# Residue replacements in a minibinder against a PadR-family regulator

The target was a transcription regulator PadR N-terminal domain-containing protein from Micrococcaceae, represented by this sequence: MEHSKVLQQIKRSMLPAVLLNLLTEEPAHGYSMLNKLEELDVPGVKSGTLYPLLRTMEQSGDIVSDWQITERGPARKIFKITAQGRQSLESINSWLRQFT

The starting design was a helical minibinder of 89 residues: MSALEKFVEALMKKYGKEPGGKPSKKSLEDFKKDMFKFGPDEEHKELLEKLIKAINEGDVEKAKEYFEIIAEDYLEEALEKLYEKIKNQ

A model of the two together, with the target as the first chain:
């Protein structure tokens, strides 16, 4: 089904909440988050949008980054949700429940 | 020069021009050793193949996008030191 313009704007505005929700399930690197956003039909999210947003969210304290060490390949930057980030997500979800 | 070496050189050119983005010594050493010995993990290997294809097809916008994803996931803090090591070989 074709997405309405309003729905697409809402999906883009909710991008921080979507990212926090993805990170409650497991820590993730940026490429995996880009792929999951595509699966969730969040339109038009590319590296130039995702990575600055992740840096902003880290600066605000909602997520942290670290380097995931692997035995067979270079380390990868991985993001994890913080306790503050979980509280931010719950506040967003609580607010949204008033309208659903 | 191999496709991997050209890719790493391009990364260093793009991300190495501003001071203050220095990698940790451990991160830089681990990245170079592991990338040259094993290549990227399977997910990023697929992305590197897409990057090479985009370059060959002249699709500048896709090539820039794929390049930036790999750089952001592997090398943000490591780029300047890796470039200096490659430049001095």
């Amino acid at each position: 089904m074709e997405h309405s313009k309003v729905l697409q704007q809402i999906k883009r505005s909710m991008l921080p909440a979507v990212l926090l929700n993805l990170l409650t399930e497991e820590p993730a690197h940026g490429y995996s988050m880009l792929n999951k956003l595509e699966e969730l039909d969040v339109p038009g999210v590319k590296s130039g949008t995702l990575y600055p947003l992740l840096r902003t969210m880290e600066q605000s304290g909602d997520i942290v980054s670290d380097w995931q060490i692997t035995e067979r390949g270079p380390a990868r930057k991985i993001f994890k949700i913080t306790a503050q980030g979980r509280q931010s997500l719950e506040s967003i979800n609580s607010w949204l429940r008033q309208f659903t | 020069m191999s496709a991997l070496e050209k890719f790493v050189e391009a990364l260093m050119k793009k991300y190495g021009k501003e001071p203050g983005g220095k990698p940790s010594k451990k991160s830089l050493e681990d990245f170079k050793k592991d990338m040259f010995k094993f290549g990227p993990d399977e997910e990023h290997k697929e992305l590197l193949e897409k990057l090479i294809k985009a370059i060959n097809e002249g699709d500048v916008e896709k090539a820039k996008e794929y390049f930036e994803i790999i750089a952001e996931d592997y090398l943000e803090e490591a780029l300047e030191k890796l470039y200096e090591k490659i430049k001095n070989q």

The site had a helical part and a loop part. On the target's helices, Y31 and L34 offered a nonpolar surface, bordered by K46, S47, Y51 and R55. The binder covered this region with helix 3 (E43, H44, L47) and helix 4 (E65, E68, I69, E72, D73). Nearby, the target loop from R72 to A75 led into a strand bearing R76 and K77. Binder helix 2 lay against that loop, while binder D41 and Y74 reached target R76.

The variants formed a ranked series, each compared with its parent, the best design at that point. All structures and changes in binding were computed, and none was measured.

## Round 1: I69E

I69E lowered predicted affinity. In the parent, this helix 4 isoleucine rested against target Y31 and L34, whereas the variant could not be placed reliably. A carboxylate would probably pay a high price for giving up its water to lie on such a nonpolar surface.

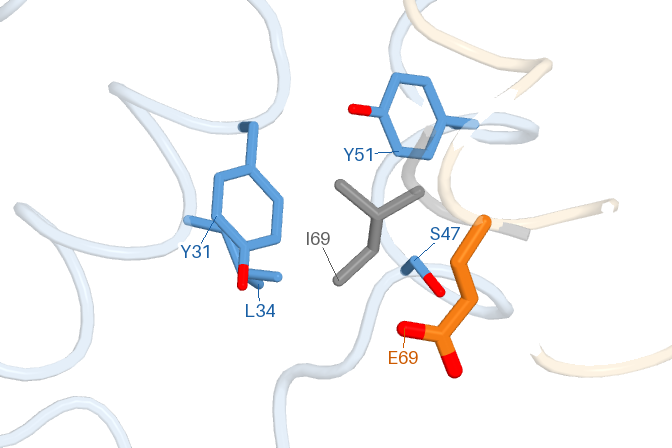
I69E beside target Y31, L34, S47 and Y51, with the old side chain in gray, the new one in orange and target residues in blue. Here and below, any dashes link polar atoms that lie close in one sampled model; the text follows the consensus of the predictions, so the two can differ.

## Round 2: I69Y

With I69Y, the modelled interaction was again weaker. No dependable bound structure emerged to show how tyrosine met target Y31 and L34. Since tyrosine retains considerable nonpolar surface, the result suggested that size and shape mattered here as well as polarity.

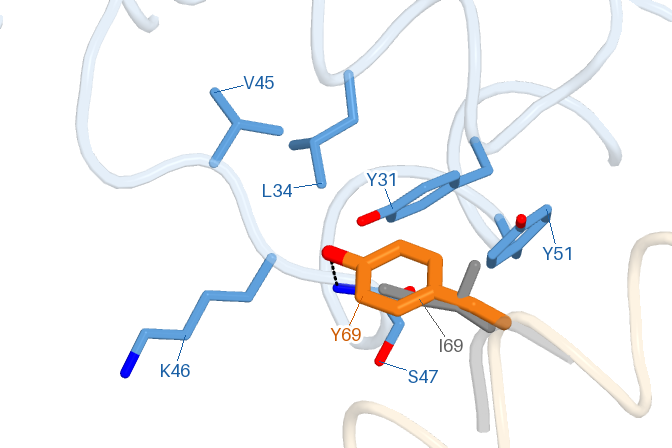
I69Y among target Y31, L34, V45, K46, S47 and Y51.

## Round 3: L75F

L75F left predicted affinity essentially unchanged. Leucine, in the loop after binder helix 4, had only grazed target W67. Phenylalanine settled against that tryptophan, and its backbone formed a hydrogen bond with the backbone of target A75, while binder F38 lost its packing against target R72. The new contacts brought no net benefit, and the replacement was not kept.

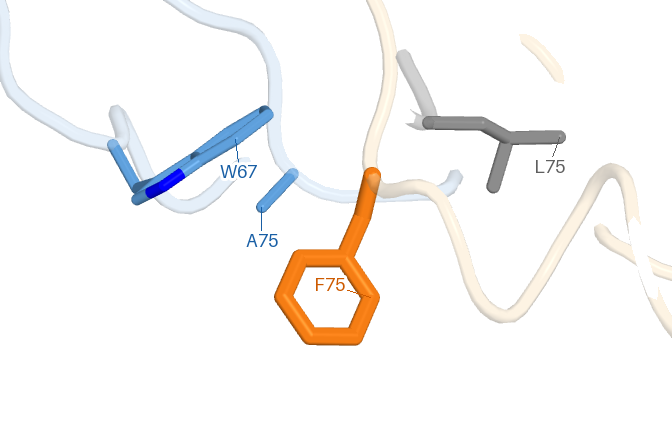
L75F next to target W67 and A75.

## Round 4: F38Y+E65K

Predicted affinity fell with F38Y+E65K. Binder F38, in helix 2, had lain against target R72 and G73. Binder E65, in helix 4, had touched target K46 and S47, with hydrogen bonds to the serine's side chain and backbone. The variant's placement was uncertain. A lysine side chain cannot accept hydrogen bonds and might repel target K46, but the effects of the two replacements could not be separated.

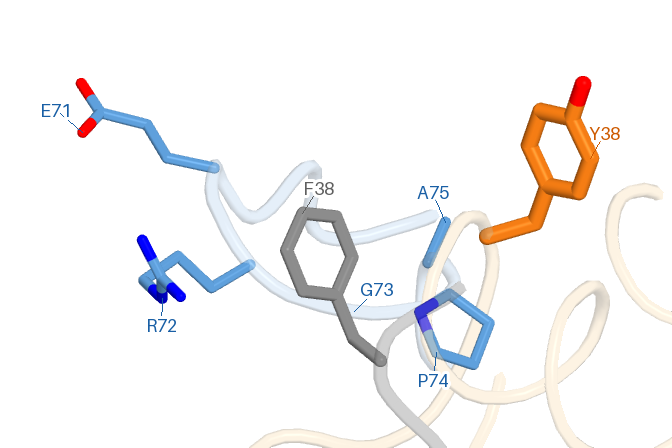
F38Y, with the variant laid onto the parent's pose, near target E71 to A75.

## Round 5: Y74E

Y74E made the modelled interaction much weaker. The tyrosine, just beyond binder helix 4, had stretched across target P74, A75 and R76, and no convincing complex was obtained without it. Glutamate might seem a good partner for the arginine, but the broad face of the ring was apparently worth more than a complementary charge.

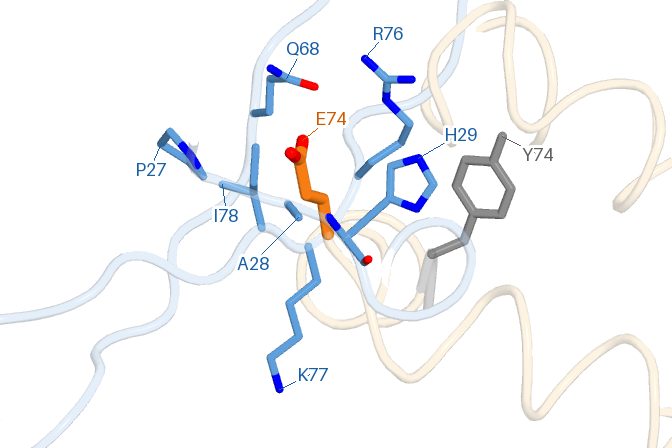
Y74E, with the variant superposed on the parent's pose, near target H29, Q68, R76 and K77.

## Round 6: E72I

Predicted affinity was lower for E72I. This helix 4 glutamate had leaned on target Y51 and formed a salt bridge with target R55. The variant's contacts could not be assigned with confidence, but isoleucine cannot pair with an arginine's charge, which plausibly accounted for the loss.

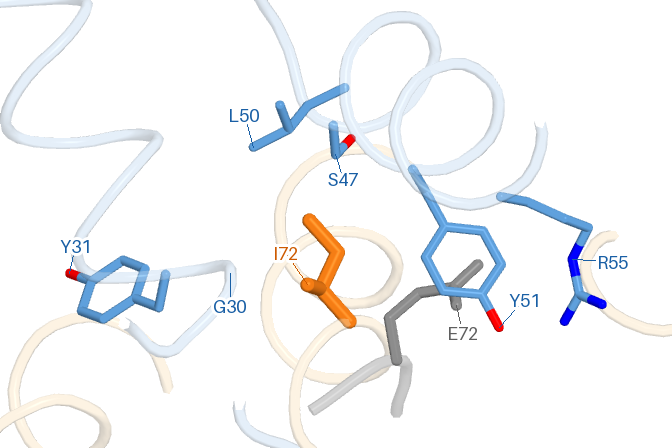
E72I with target G30, Y31, S47, L50, Y51 and R55.

## Round 7: D73T

D73T caused a large fall in predicted affinity. At the end of binder helix 4, the aspartate had hydrogen-bonded to the backbone of target G30 and Y31 and to the side chain of target Y51, while its own backbone paired with that of target K77. The variant had no well-defined binding mode. Threonine, neutral and branched close to the backbone, probably could not stand in for a carboxylate that served several donors at once.

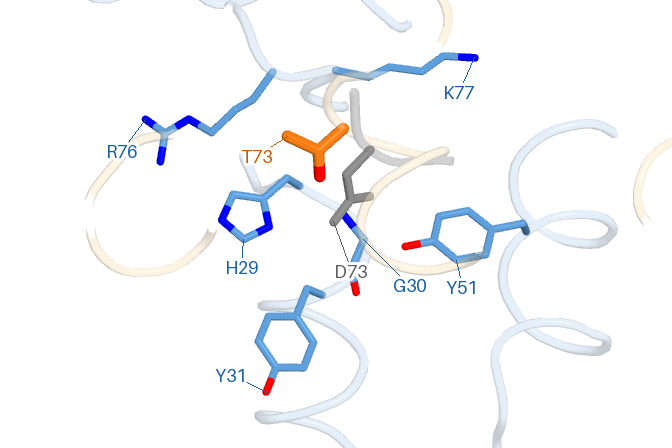
D73T, with the variant laid onto the parent's pose, among target H29, G30, Y31, Y51, R76 and K77.

## Round 8: K50M+E65T

The modelled interaction got weaker with K50M+E65T. Binder K50, in helix 3, had made only marginal contact with target Y31, whereas binder E65 had hydrogen-bonded to target S47. Threonine may have been too short to keep those bonds, although with paired replacements and no trustworthy structure, neither could be singled out. The starting design remained the parent.

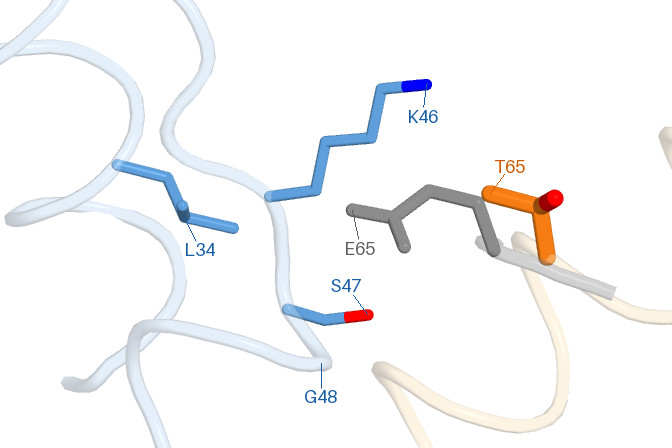
E65T near target L34, K46, S47 and G48.

## Round 9: L75N+A78E

Predicted affinity rose with L75N+A78E. Binder N75 rested on target W67, which leucine had scarcely reached, and formed a backbone-to-backbone hydrogen bond with target A75. In helix 5, where alanine had made no lasting contact, E78 lay against target P74 and hydrogen-bonded to the backbone of target A75. Elsewhere, binder F38 lost its packing against target R72, and binder D73 its bond to target G30.

Closer engagement of the target loop seemed to outweigh these losses. L75F had made similar contacts at position 75 without benefit, which hinted at a role for E78, but neither replacement was tested alone. Both were carried forward.

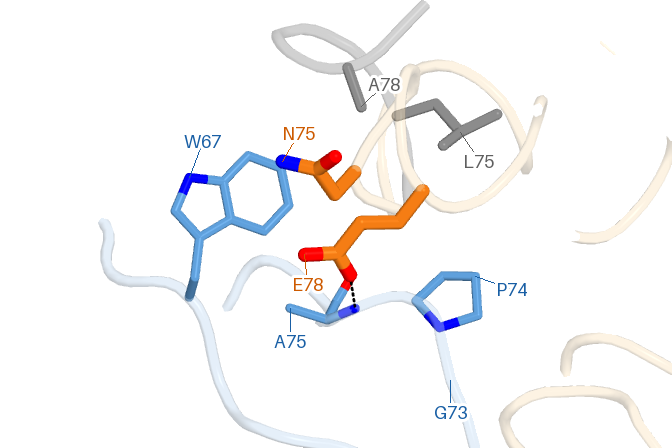
L75N+A78E beside target W67, G73, P74 and A75.

## Round 10: I69Q

On the new parent, I69Q gave much lower predicted affinity. The isoleucine had still covered target Y31 and L34, and the glutamine variant could not be positioned with confidence. Because glutamine is neutral, charge alone was unlikely to explain the earlier I69E result. The patch appeared to disfavor polar side chains more generally.

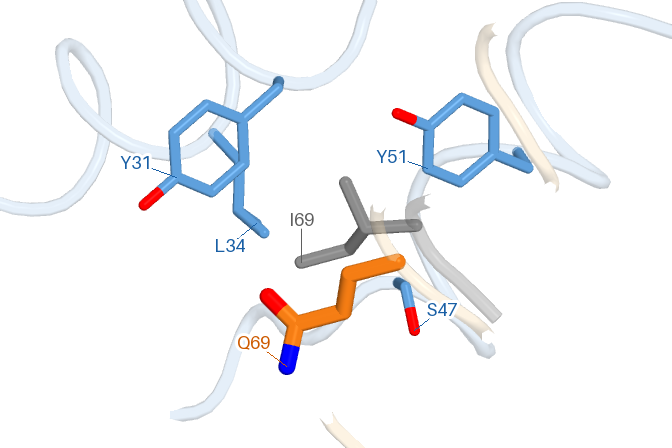
I69Q facing target Y31, L34, S47 and Y51.

## Round 11: E72Y

E72Y weakened the modelled interaction. Tyrosine preserved the packing against target Y51 but gave up the salt bridge to target R55. Together with E72I, this suggested that the position needed its negative charge, for which neither aliphatic nor aromatic bulk compensated.

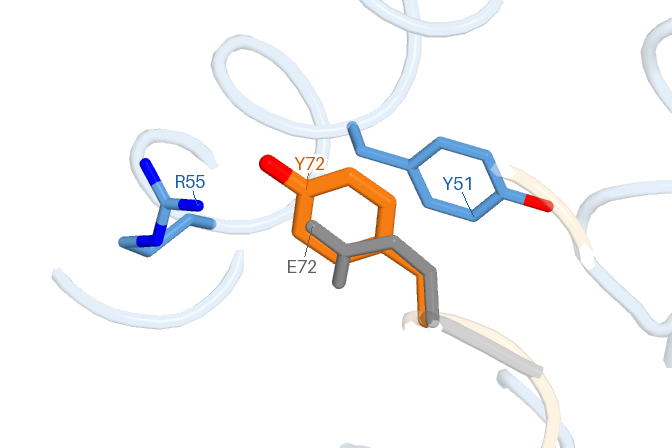
E72Y alongside target Y51 and R55.

## Round 12: E65K

Predicted affinity fell sharply when E65K was made alone. The parent's hydrogen bonds to target S47 had depended on the glutamate, and no reliable arrangement was found for lysine. Position 65 thus mattered in its own right. A need for an acceptor long enough to reach S47, perhaps helped by a negative charge near target K46, would fit both the lysine and threonine variants.

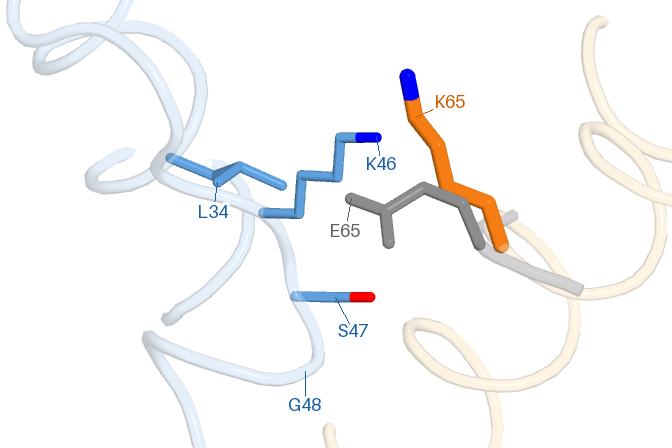
E65K with target L34, K46, S47 and G48.

## Round 13: E76V

E76V made the modelled interaction stronger. Neither glutamate nor valine at this helix 5 position touched the target consistently. Elsewhere, the backbone of binder P40 gained hydrogen bonds to the backbone of target E71 and R72, and binder Y74 lost contact with target P74. The effect may have been indirect, as local contacts did not explain it. V76 was retained in the parent.

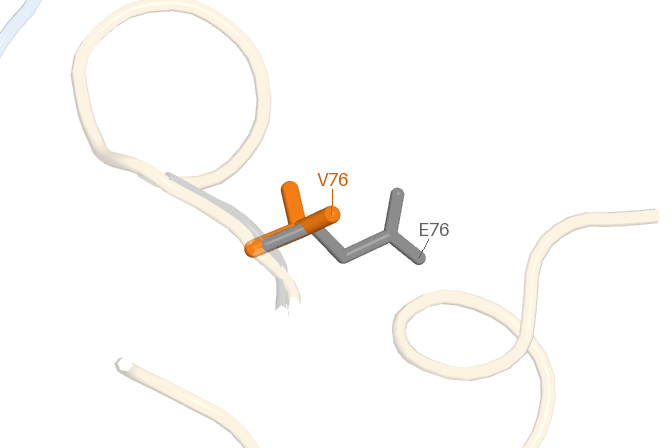
E76V, with no target residue close enough to be drawn.

## Round 14: E68M+E78M

For E68M+E78M, predicted affinity was far lower. In binder helix 4, M68 touched target S47 but lacked the glutamate's hydrogen bond to it. Binder M78 lost the bond to the backbone of target A75 and only brushed target P74. Binder P40 also lost its contacts with target T70, E71 and R72, although binder Y74 regained target P74. Methionine apparently supplied length without the necessary hydrogen bonding, but each position's share of the loss was unknown.

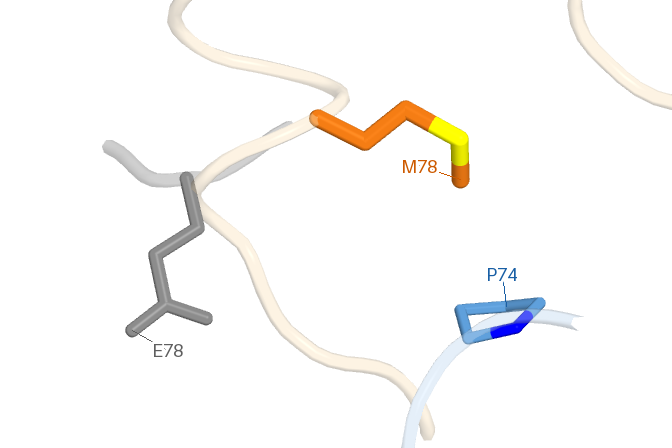
E78M near target P74, with the parent laid onto the variant's pose.

## Round 15: F38W

F38W reduced predicted affinity. In this parent the phenylalanine only skimmed target R72, and tryptophan made equally slight contact with target G73 and P74. Binder E68 gained packing against target S47, while binder P40 lost its backbone bond to target E71. The larger ring seemed to find no snug fit, though these small shifts left the cause unclear.

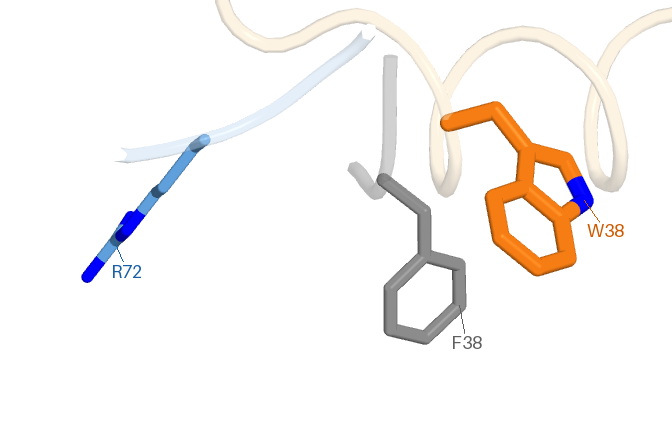
F38W beside target R72.

## Round 16: P40V

Predicted affinity was higher with P40V. The proline, in the loop between binder helices 2 and 3, had touched target T70 and P74 and made backbone bonds with target E71 and R72, yet valine held no persistent contact. Binder D41 gained packing against target R76, and binder E43 gained packing and a hydrogen bond with target S32. Meanwhile, target R76 lost its packing with binder E43, its salt bridge with binder D73 and its hydrogen bond with binder Y74.

Removing proline's backbone constraint may have let the neighboring residues settle more favorably, but the exchange of contacts gave no clear explanation. The variant became the parent.

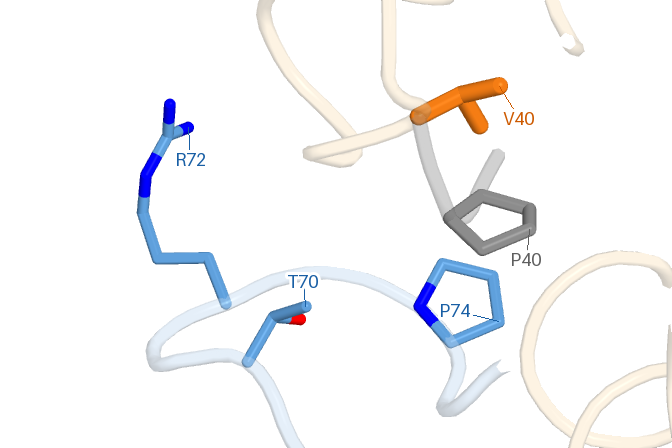
P40V near target T70, R72 and P74.

## Round 17: L47E

The modelled interaction became far weaker with L47E. This helix 3 leucine had lain against the ring of target Y31, and the variant yielded no credible bound geometry. As at binder position 69, the likely cause was a charge placed where the tyrosine had been given nonpolar cover.

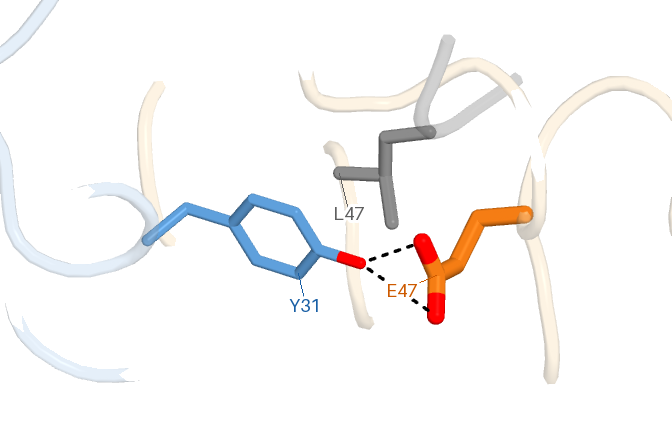
L47E next to target Y31.

## Round 18: F36E

F36E raised predicted affinity. The backbone of this helix 2 residue had hydrogen-bonded to target R72, whereas the glutamate made only glancing contact with it. Binder D73 recovered its bond to the backbone of target G30 and binder L82 came to rest on target P74, while binder E43 lost its bond to target S32. Long-range attraction to the arginine may have helped, but no salt bridge was seen. E36 was carried forward.

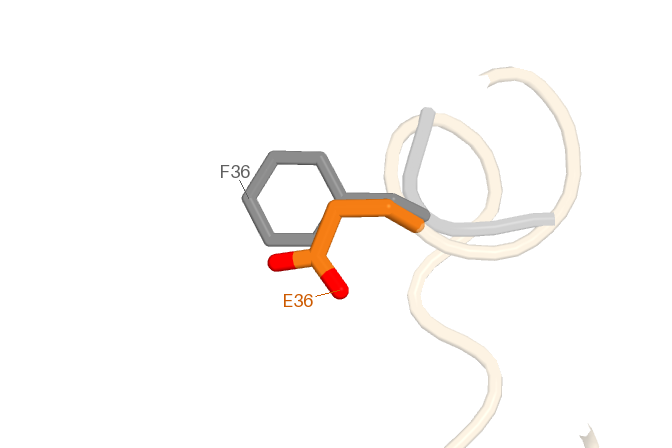
F36E, with no target residue near enough to appear.

## Round 19: I69W

I69W lowered predicted affinity greatly. Tryptophan kept the contacts with target Y31 and L34 and also reached target G30, K46, S47, L50 and Y51. However, binder E65 lost its packing against target S47, and binder V40 lost the contact with target P74 that it had by then acquired. The wider reach probably reflected crowding, consistent with the tyrosine result, and isoleucine was kept.

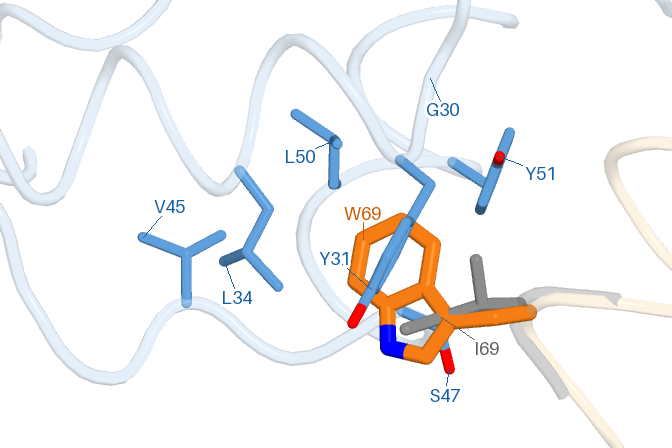
I69W among target G30, Y31, L34, V45, S47, L50 and Y51.

## The final design: F36E+P40V+L75N+E76V+A78E

The best design was the variant from round 18: MSALEKFVEALMKKYGKEPGGKPSKKSLEDFKKDMEKFGVDEEHKELLEKLIKAINEGDVEKAKEYFEIIAEDYNVEELEKLYEKIKNQ

Its predicted affinity was far higher than that of the starting design, and its interface was modelled with confidence. Helix 4 kept its original contacts, and E46 and K50 in helix 3 hydrogen-bonded to target Y31. Helix 2 no longer made steady contact with the target loop, which was now met by binder V40 and Y74 and by E78, L82 and K85 in helix 5.

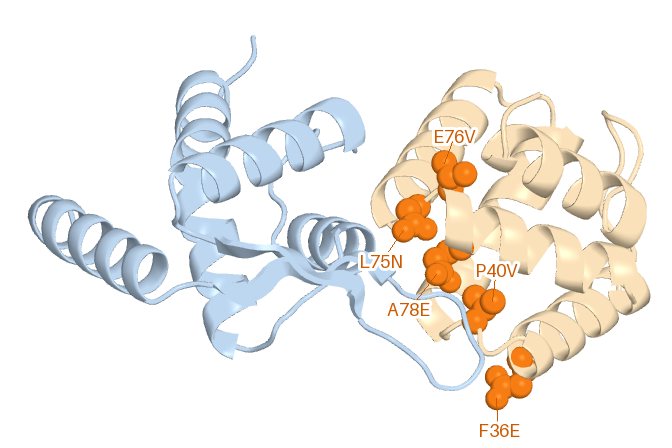
The whole final complex, with the target in pale blue, the binder in pale orange and side chains that differ from the start as orange spheres.

## What the target wants from a binder

The predictions favored an aliphatic center, with binder L47 on target Y31 and binder I69 on target Y31 and L34. Around it they favored carboxylates with specific partners: binder E65 at target S47, binder E72 at target R55, and binder D73 at target Y51 and the backbone of G30 and Y31. Along the target's P74 to R76 segment, they favored the aromatic ring of binder Y74. Binder N75 against target W67, E78 at the target A75 backbone and E68 at target S47 were also supported, though only through paired replacements.

The changes to avoid, by these predictions, were polar or bulky aromatic residues at binder position 69, a negative charge at 47 or 74, tryptophan at 38, and loss of the acidic side chain at 65, 72 or 73. Higher predicted affinity came from leaving the central contacts intact and adjusting the periphery, where binder E36, V40 and V76 were favored despite making little direct contact with the target.